Designing a minibinder for a lipocalin-like protein

The surface the binder covers is a stretch of beta strands and loops, with a short helix at one edge, on a lipocalin-like domain-containing protein from the Bacteroidota/Chlorobiota group. It mixes hydrophobic and aromatic side chains with a pair of arginines and several acidic loop residues. All structures here come from a model, and the effects on binding are estimated from those modelled interfaces rather than measured.

Target sequence: MRTVTTCLILLCCLAPGSASGQLPATPLEGSWRLVSQLIIYPDTTIDRGSTLNPSFKILNSTHFAFGRMAADEEEGVYAGGGRYTYDGTHYTEYIEYHSSAPLVGTSITFDVRLEGNRWYHSGQIGDFRLEEVWERITPEWPW

Starting binder, 92 residues: RELVRAYFPDDSPPGRAFLALAALIERLSRATYGDDPEMRARLERFLERQGALFVRDYLRYRRDRPGGPDEEFFAAFDARALSAFADHFLGL

Folding the sequences together gives this model.
Amino acid sequence: MRTVTTCLILLCCLAPGSASGQLPATPLEGSWRLVSQLIIYPDTTIDRGSTLNPSFKILNSTHFAFGRMAADEEEGVYAGGGRYTYDGTHYTEYIEYHSSAPLVGTSITFDVRLEGNRWYHSGQIGDFRLEEVWERITPEWPW
Amino acid sequence: RELVRAYFPDDSPPGRAFLALAALIERLSRATYGDDPEMRARLERFLERQGALFVRDYLRYRRDRPGGPDEEFFAAFDARALSAFADHFLGL
Repeated sequence: MRTVTTCLILLCCLAPGSASGQLPATPLEGSWRLVSQLIIYPDTTIDRGSTLNPSFKILNSTHFAFGRMAADEEEGVYAGGGRYTYDGTHYTEYIEYHSSAPLVGTSITFDVRLEGNRWYHSGQIGDFRLEEVWERITPEWPW
Repeated sequence: RELVRAYFPDDSPPGRAFLALAALIERLSRATYGDDPEMRARLERFLERQGALFVRDYLRYRRDRPGGPDEEFFAAFDARALSAFADHFLGL
């Protein structure tokens, strides 16, 4: 007789670890490094592959923040942040602070596609289109 | 503009190169912000700084590589200036 125990069932041990008191993280939560950025005007494209300073973006459940060193400008740091929404396809940033003051109080919506550890987003901003690729930073990333 | 013109006549190779870059950046700014007076003032300051960097870096390039091709310097400078434009004006 094998009744057991087998309970392998033990899989019960898979009892959900998620505590009911915690909100689930969105799939965008985490830290991200900018991999590529294209700024596409009707008759020219700024491809920042070789001139892109190391950049990061951090999201928790409600806010985003990003920063990088400006290439050679007197301000030294380029940064911004605010609240965001994400519905699985559309990602909207509400800019609450930014090193460029005219951007404060604006919002931008992007189309998003997540694949593995990469975040692809694109959107039209006025007369140009932005296309970016971000890669999730793991605990062993270099500085 | 005026600083670059003080070192390089408009019809010289470096003078023409900087004027072309400045004209491109002015066109991109207008495509993005139209005639916003605050953005025009910021753009003027940005182009003054790019002009100072252009003079410094081109004179250094010519001194350090007297036989080096100007077009290589101009292309590299343009790429950096456009990237800086994106940083400061596009918020990207």

The binder's helix 2 lies against target Y41, D43 and T44, and its helix 3 reaches target P102. Helix 4 and the short tail after it meet the target arginines R48 and R68 and a hydrophobic patch formed by I39, F128 and L130. Every mutation is in the binder, and each mutant is built from and compared with the incumbent, the best design so far.

Q: What happens with R27I+S83E+L90V?

A: The mutant is predicted to bind far more weakly, and the model cannot place it reliably. In the starting binder, R27 forms a salt bridge with target D43, S83 hydrogen bonds to target R48 and T51, and L90 rests on target I39 and F128. Isoleucine cannot keep the salt bridge, glutamate is longer than serine and valine is shorter than leucine, so any of the three could be responsible.

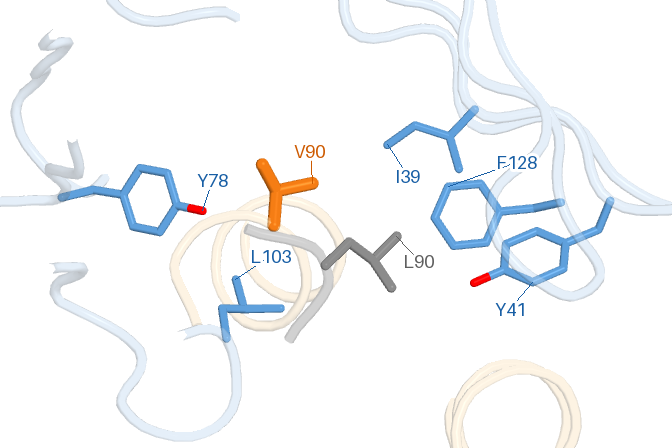
L90V laid onto the earlier design's pose near target I39, Y41 and F128, with the old side chain gray, the new one orange and target residues blue. In every panel, a dashed line is a polar contact in that particular model; the text counts only contacts that most of the models share.

Q: How does G91S, in the tail, compare?

A: Predicted binding is about the same. The glycine's backbone hydrogen bond to target Y78 goes, and serine only grazes target R68, H98, S100 and L103. Binder H88 gains hydrogen bonds to target D72 and Y78, which may offset the loss. The starting design remains the incumbent.

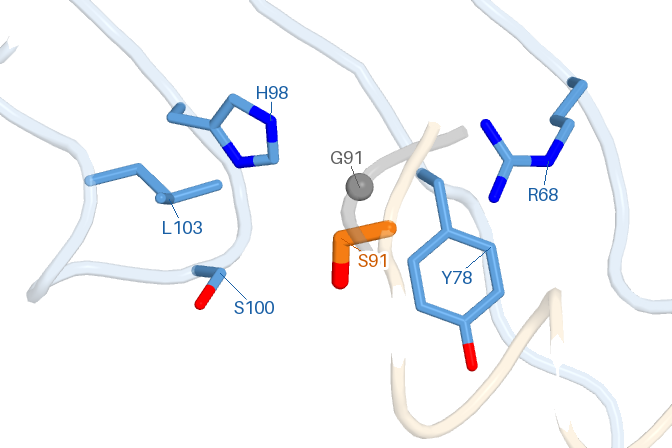
G91S with target R68, Y78, H98, S100 and L103.

Q: What about L90F, at the end of helix 4?

A: It underperforms in silico. Phenylalanine meets the same target residues as leucine, I39 and F128. Elsewhere, binder R49 gains a salt bridge with target D72, but the hydrogen bonds from S83 to target T51 and from G91 to target Y78 disappear. The larger ring may nudge this end of the binder out of position.

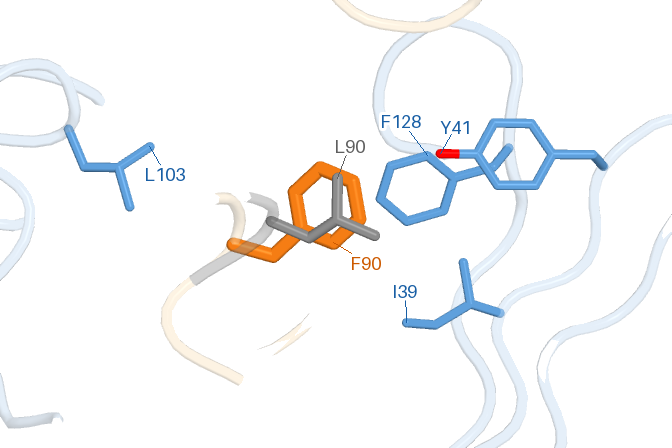
L90F with target I39, Y41, L103 and F128.

Q: How does S29F+T32S+L92Y fare?

A: This mutant is predicted to bind more tightly and becomes the incumbent. Position 29 has no lasting target contact before or after. S32 gives up threonine's hydrogen bond to target Y41 and its contact with F128, while binder A31 shifts from target Y41 to D127.

At the binder's C-terminus, Y92 keeps backbone hydrogen bonds to target R48 and R68 but loses those to Q37 and Y78. Its side chain stays on target F128 and L130 and trades I39 for I125. A broad ring plausibly suits this hydrophobic patch, though the gain cannot be assigned to any one mutation.

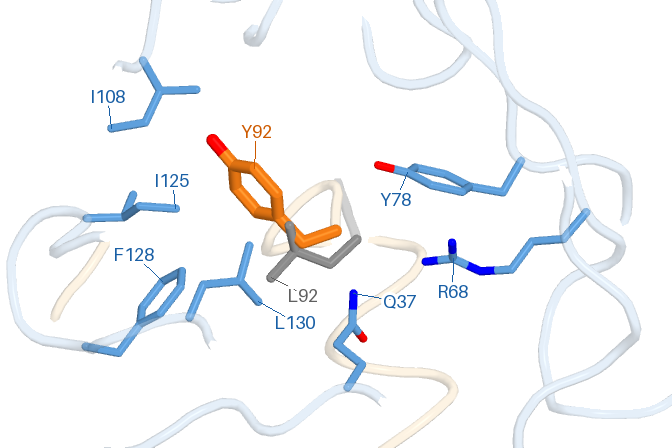
L92Y with target Q37, R68, Y78, I125, F128 and L130.

Q: And R62K, in helix 3?

A: There is no appreciable change in predicted binding, and the incumbent stays. Neither residue makes a steady contact with the target, and the swap preserves the positive charge.

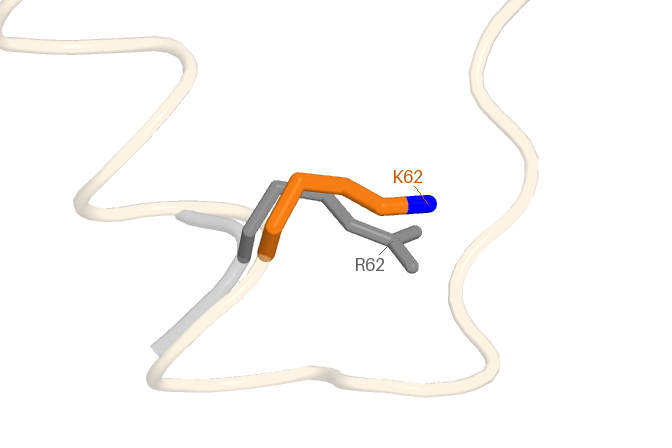
R62K, with no target residue close enough to be drawn.

Q: What does S83Y+D87Y+G91L do?

A: It badly underperforms in silico, with no dependable bound arrangement. In the incumbent, S83 hydrogen bonds to target R48 and T51. D87 forms salt bridges with target R48 and R68 and a hydrogen bond to the backbone of A71, while G91 skims target H98 and L103. The mutant removes the charge facing both arginines and adds bulk at all three sites, which probably disrupts this polar cluster.

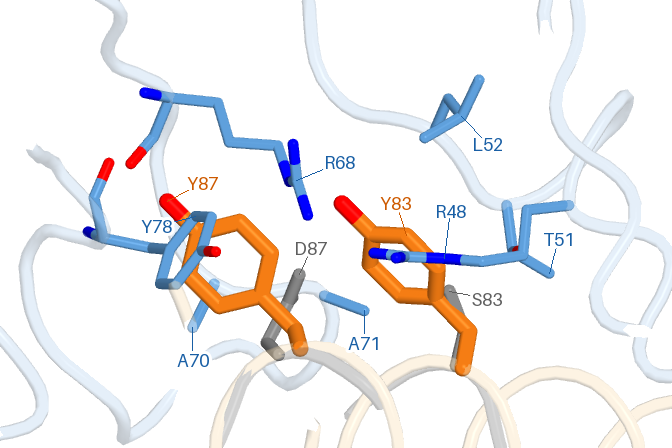
S83Y and D87Y laid onto the earlier design's pose near target R48, T51, R68 and A71.

Q: What is the effect of L90Y?

A: Binding is predicted to be worse. Tyrosine keeps the contact with target F128 and both touches and hydrogen bonds to Y41, but it leaves I39. A new hydrogen bond is therefore not enough. As with phenylalanine, a ring seems to fit this site less well than leucine.

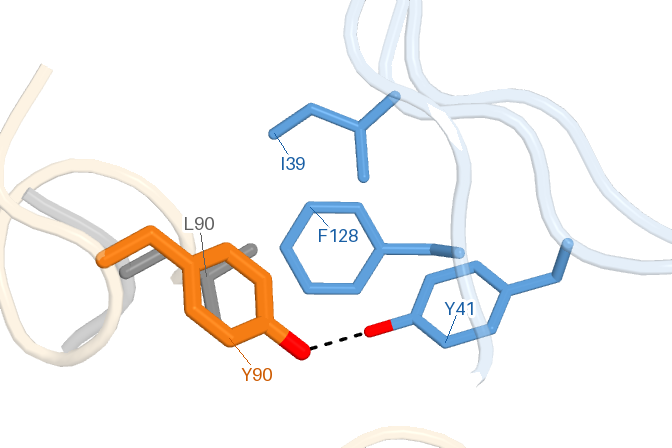
L90Y with target I39, Y41 and F128.

Q: Where does Q50H+L82D+G91S land?

A: It is predicted to bind much worse, and its position on the target is uncertain. Binder Q50 and G91 make only glancing contacts in the incumbent, the first with target D72, whereas L82 sits against target I46. G91S was neutral in the starting design, so suspicion falls more on L82D, which puts a charge at a hydrophobic contact. Q50H cannot be excluded.

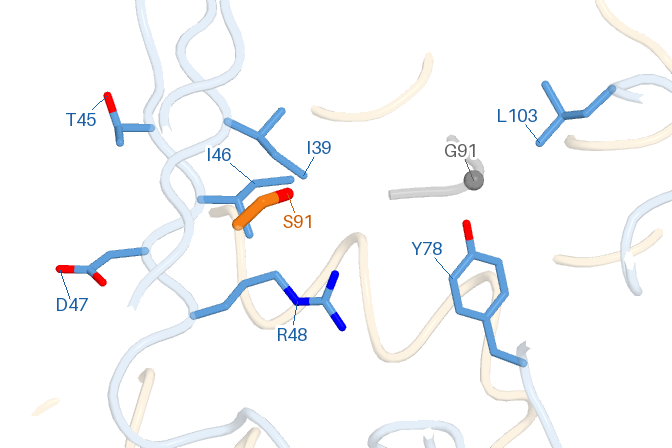
G91S in the mutant laid onto the earlier design's pose, with target residues including I39, R48, Y78 and L103.

Q: What follows from L24A+L82R+A84Q?

A: The prediction is for much weaker binding. Shortening binder L24 removes its contact with target T44. R82 still lies against target I46, and Q84 touches target A71 as well as the D72 that alanine reached. Much of the contact survives, so the size of the drop is not well explained. Losing two leucines may loosen the binder's own packing.

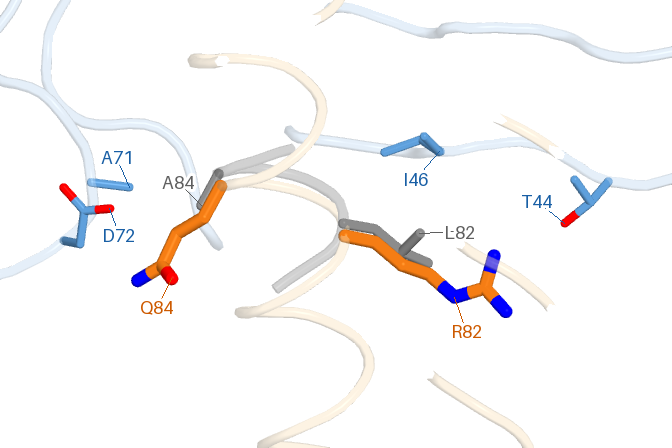
L82R and A84Q with target T44, I46, A71 and D72.

Q: How does F46P+S83T+Y92F perform?

A: It underperforms by a wide margin in silico. Binder position 46 loses a faint contact with target D72, and proline there may distort helix 3. T83 touches target R48 and A71 but lacks serine's hydrogen bonds to R48 and T51. F92 trades a backbone hydrogen bond to target R68 for one to Q37, and contact with F128 for I108. Binder A31 moves from target D127 back to Y41, and S32 gains a hydrogen bond to Y41, without rescuing the mutant.

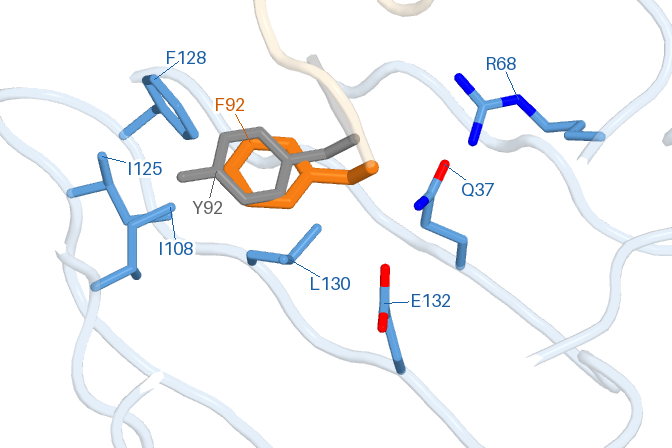
Y92F with target Q37, R68, I108, I125, F128 and L130.

Q: What does L90R bring?

A: Predicted binding is far weaker, and no trustworthy pose emerges. Leucine's contact with target I39 and F128 is hydrophobic, and a charged arginine is probably costly to bury there. Together with the aromatic substitutions, this points to a site selective for both shape and nonpolar character.

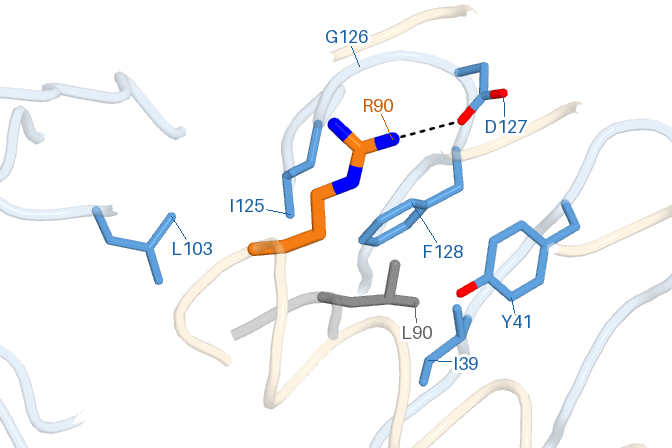
L90R with target I39, Y41, D127 and F128.

Q: What of L53Q+R80L+F85S?

A: The mutant is predicted to bind far worse, and the model cannot settle on how it docks. Binder L53 has no steady target contact, R80 just brushes target T51, A71 and E73, and F85 is at the fringe of target Y41. Such light contacts explain little. Making L53 and F85 polar may instead weaken the core that holds the helices together.

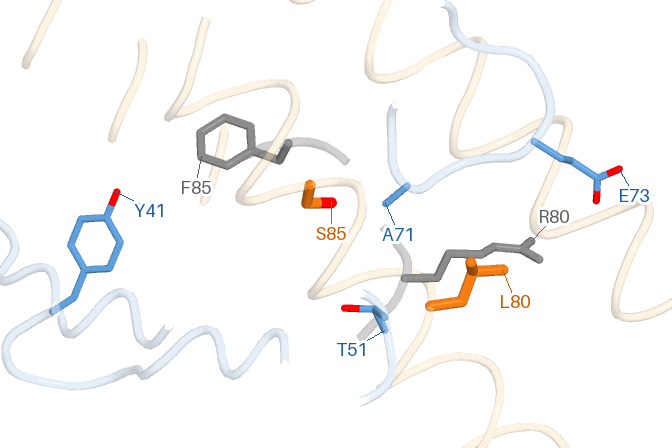
R80L and F85S laid onto the earlier design's pose near target Y41, T51, A71 and E73.

Q: How does F46Q+A79I+R80N turn out?

A: It too is expected to bind much more weakly, with no clear placement. All three binder residues are peripheral in the incumbent: F46 near target D72, A79 near target T51, and R80 near target T51, A71 and E73. The contacts do not account for the result, although altered packing between helices 3 and 4 is possible.

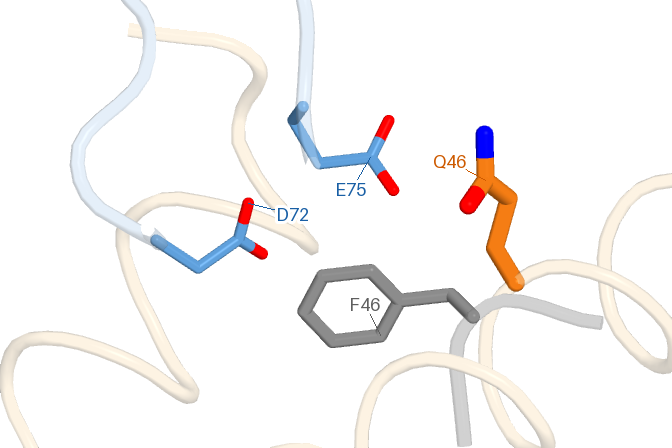
F46Q laid onto the earlier design's pose near target D72 and E75.

Q: What happens with A31N+M39L+A86E?

A: In silico it underperforms severely, leaving the bound geometry in doubt. In the incumbent, A31 touches target D127, M39 lightly meets target P102, and A86 lies against target R48. Glutamate beside an arginine might look attractive, but an alanine in direct contact may mark a spot with little room. The same could hold at position 31, and the effects cannot be separated.

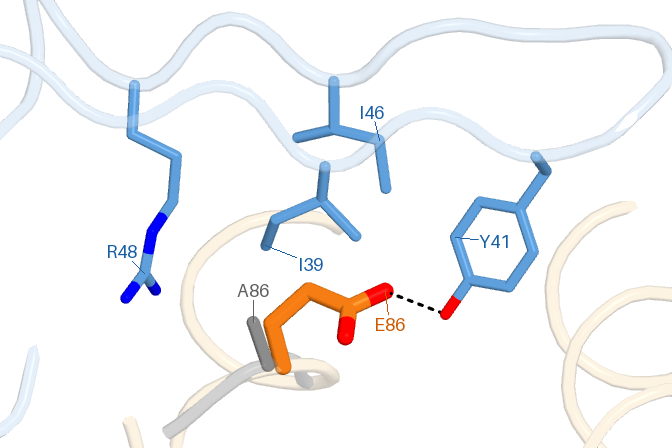
A86E with target I39, Y41, I46 and R48.

Q: What does L24F, in helix 2, change?

A: It is predicted to bind more weakly. Phenylalanine touches target T44 just as leucine does, so the contacts offer no explanation. The ring adds bulk without finding a new partner on the target.

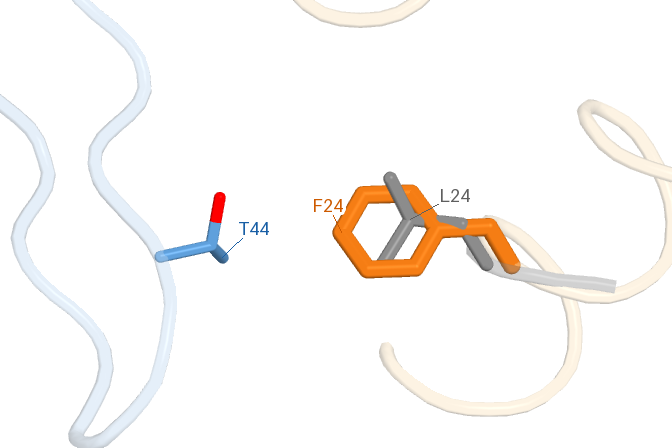
L24F with target T44.

Q: How does L24A+S83Y+F85Y compare?

A: Much worse binding is predicted, and the pose is unreliable. The mutations affect binder L24's contact with target T44, S83's hydrogen bonds to target R48 and T51, and F85's slight contact with target Y41. L24A and S83Y each appeared in an earlier mutant that fared poorly, but neither is tested alone. Tyrosine may simply be too large for serine's place.

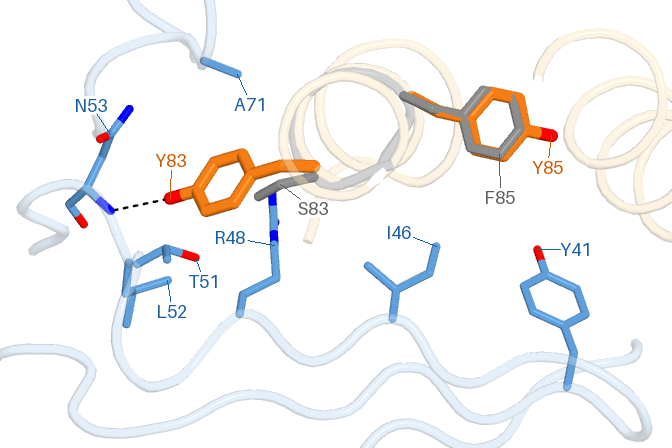
S83Y and F85Y with target Y41, I46, R48, T51 and A71.

Q: What is the effect of F89I, in helix 4?

A: It outperforms the incumbent in silico and replaces it. Binder F89 has no steady target contact, and isoleucine only grazes target S100. The other changes are in helix 2: R27 gains a hydrogen bond to target T44, S32 gains one to target Y41, and A31 moves from target D127 to Y41. The smaller side chain may let the helices settle differently, making the benefit indirect.

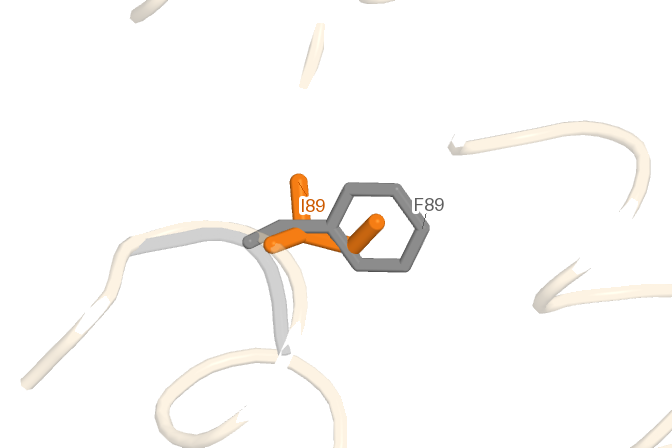
F89I, with no target residue close enough to be drawn.

The best design overall carries S29F+T32S+F89I+L92Y. It is predicted to bind far better than the starting design, with a confidently modelled interface.

Final binder: RELVRAYFPDDSPPGRAFLALAALIERLFRASYGDDPEMRARLERFLERQGALFVRDYLRYRRDRPGGPDEEFFAAFDARALSAFADHILGY

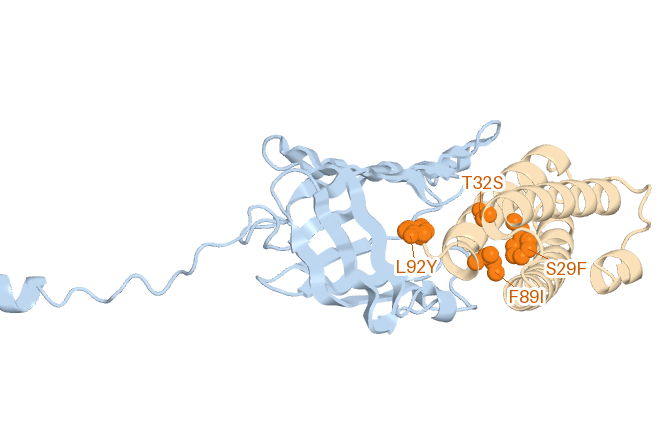
The whole final complex, with the target pale blue, the binder pale orange and the side chains that differ from the start as orange spheres.

So what does this target want? The predictions favor polar partners for its arginines: an aspartate at binder position 87 for target R48 and R68, a small serine at 83 for target R48 and T51, and the backbone of residue 92 for target Q37, R48 and R68. On the hydrophobic patch, they favor leucine at binder position 90 against target I39 and F128. Tyrosine at 92, adopted along with two other mutations, covers target I108, I125, F128 and L130.

Around this center, the best design keeps binder L82 on target I46, L28, A31 and S32 around target Y41, and R27 paired with target D43. Binder R49 and R56 form salt bridges with the acidic loop carrying target D72, E74 and E75. Isoleucine is favored over phenylalanine at binder position 89, despite its scant direct contact.

The predictions argue against aromatic or positively charged side chains at binder position 90 and phenylalanine at 24. Less firmly, because the evidence comes from combined mutations, they discourage bulk at 83, 86 and 87, charge at 82, and polar or helix-breaking replacements for hydrophobic residues that may support the binder's fold.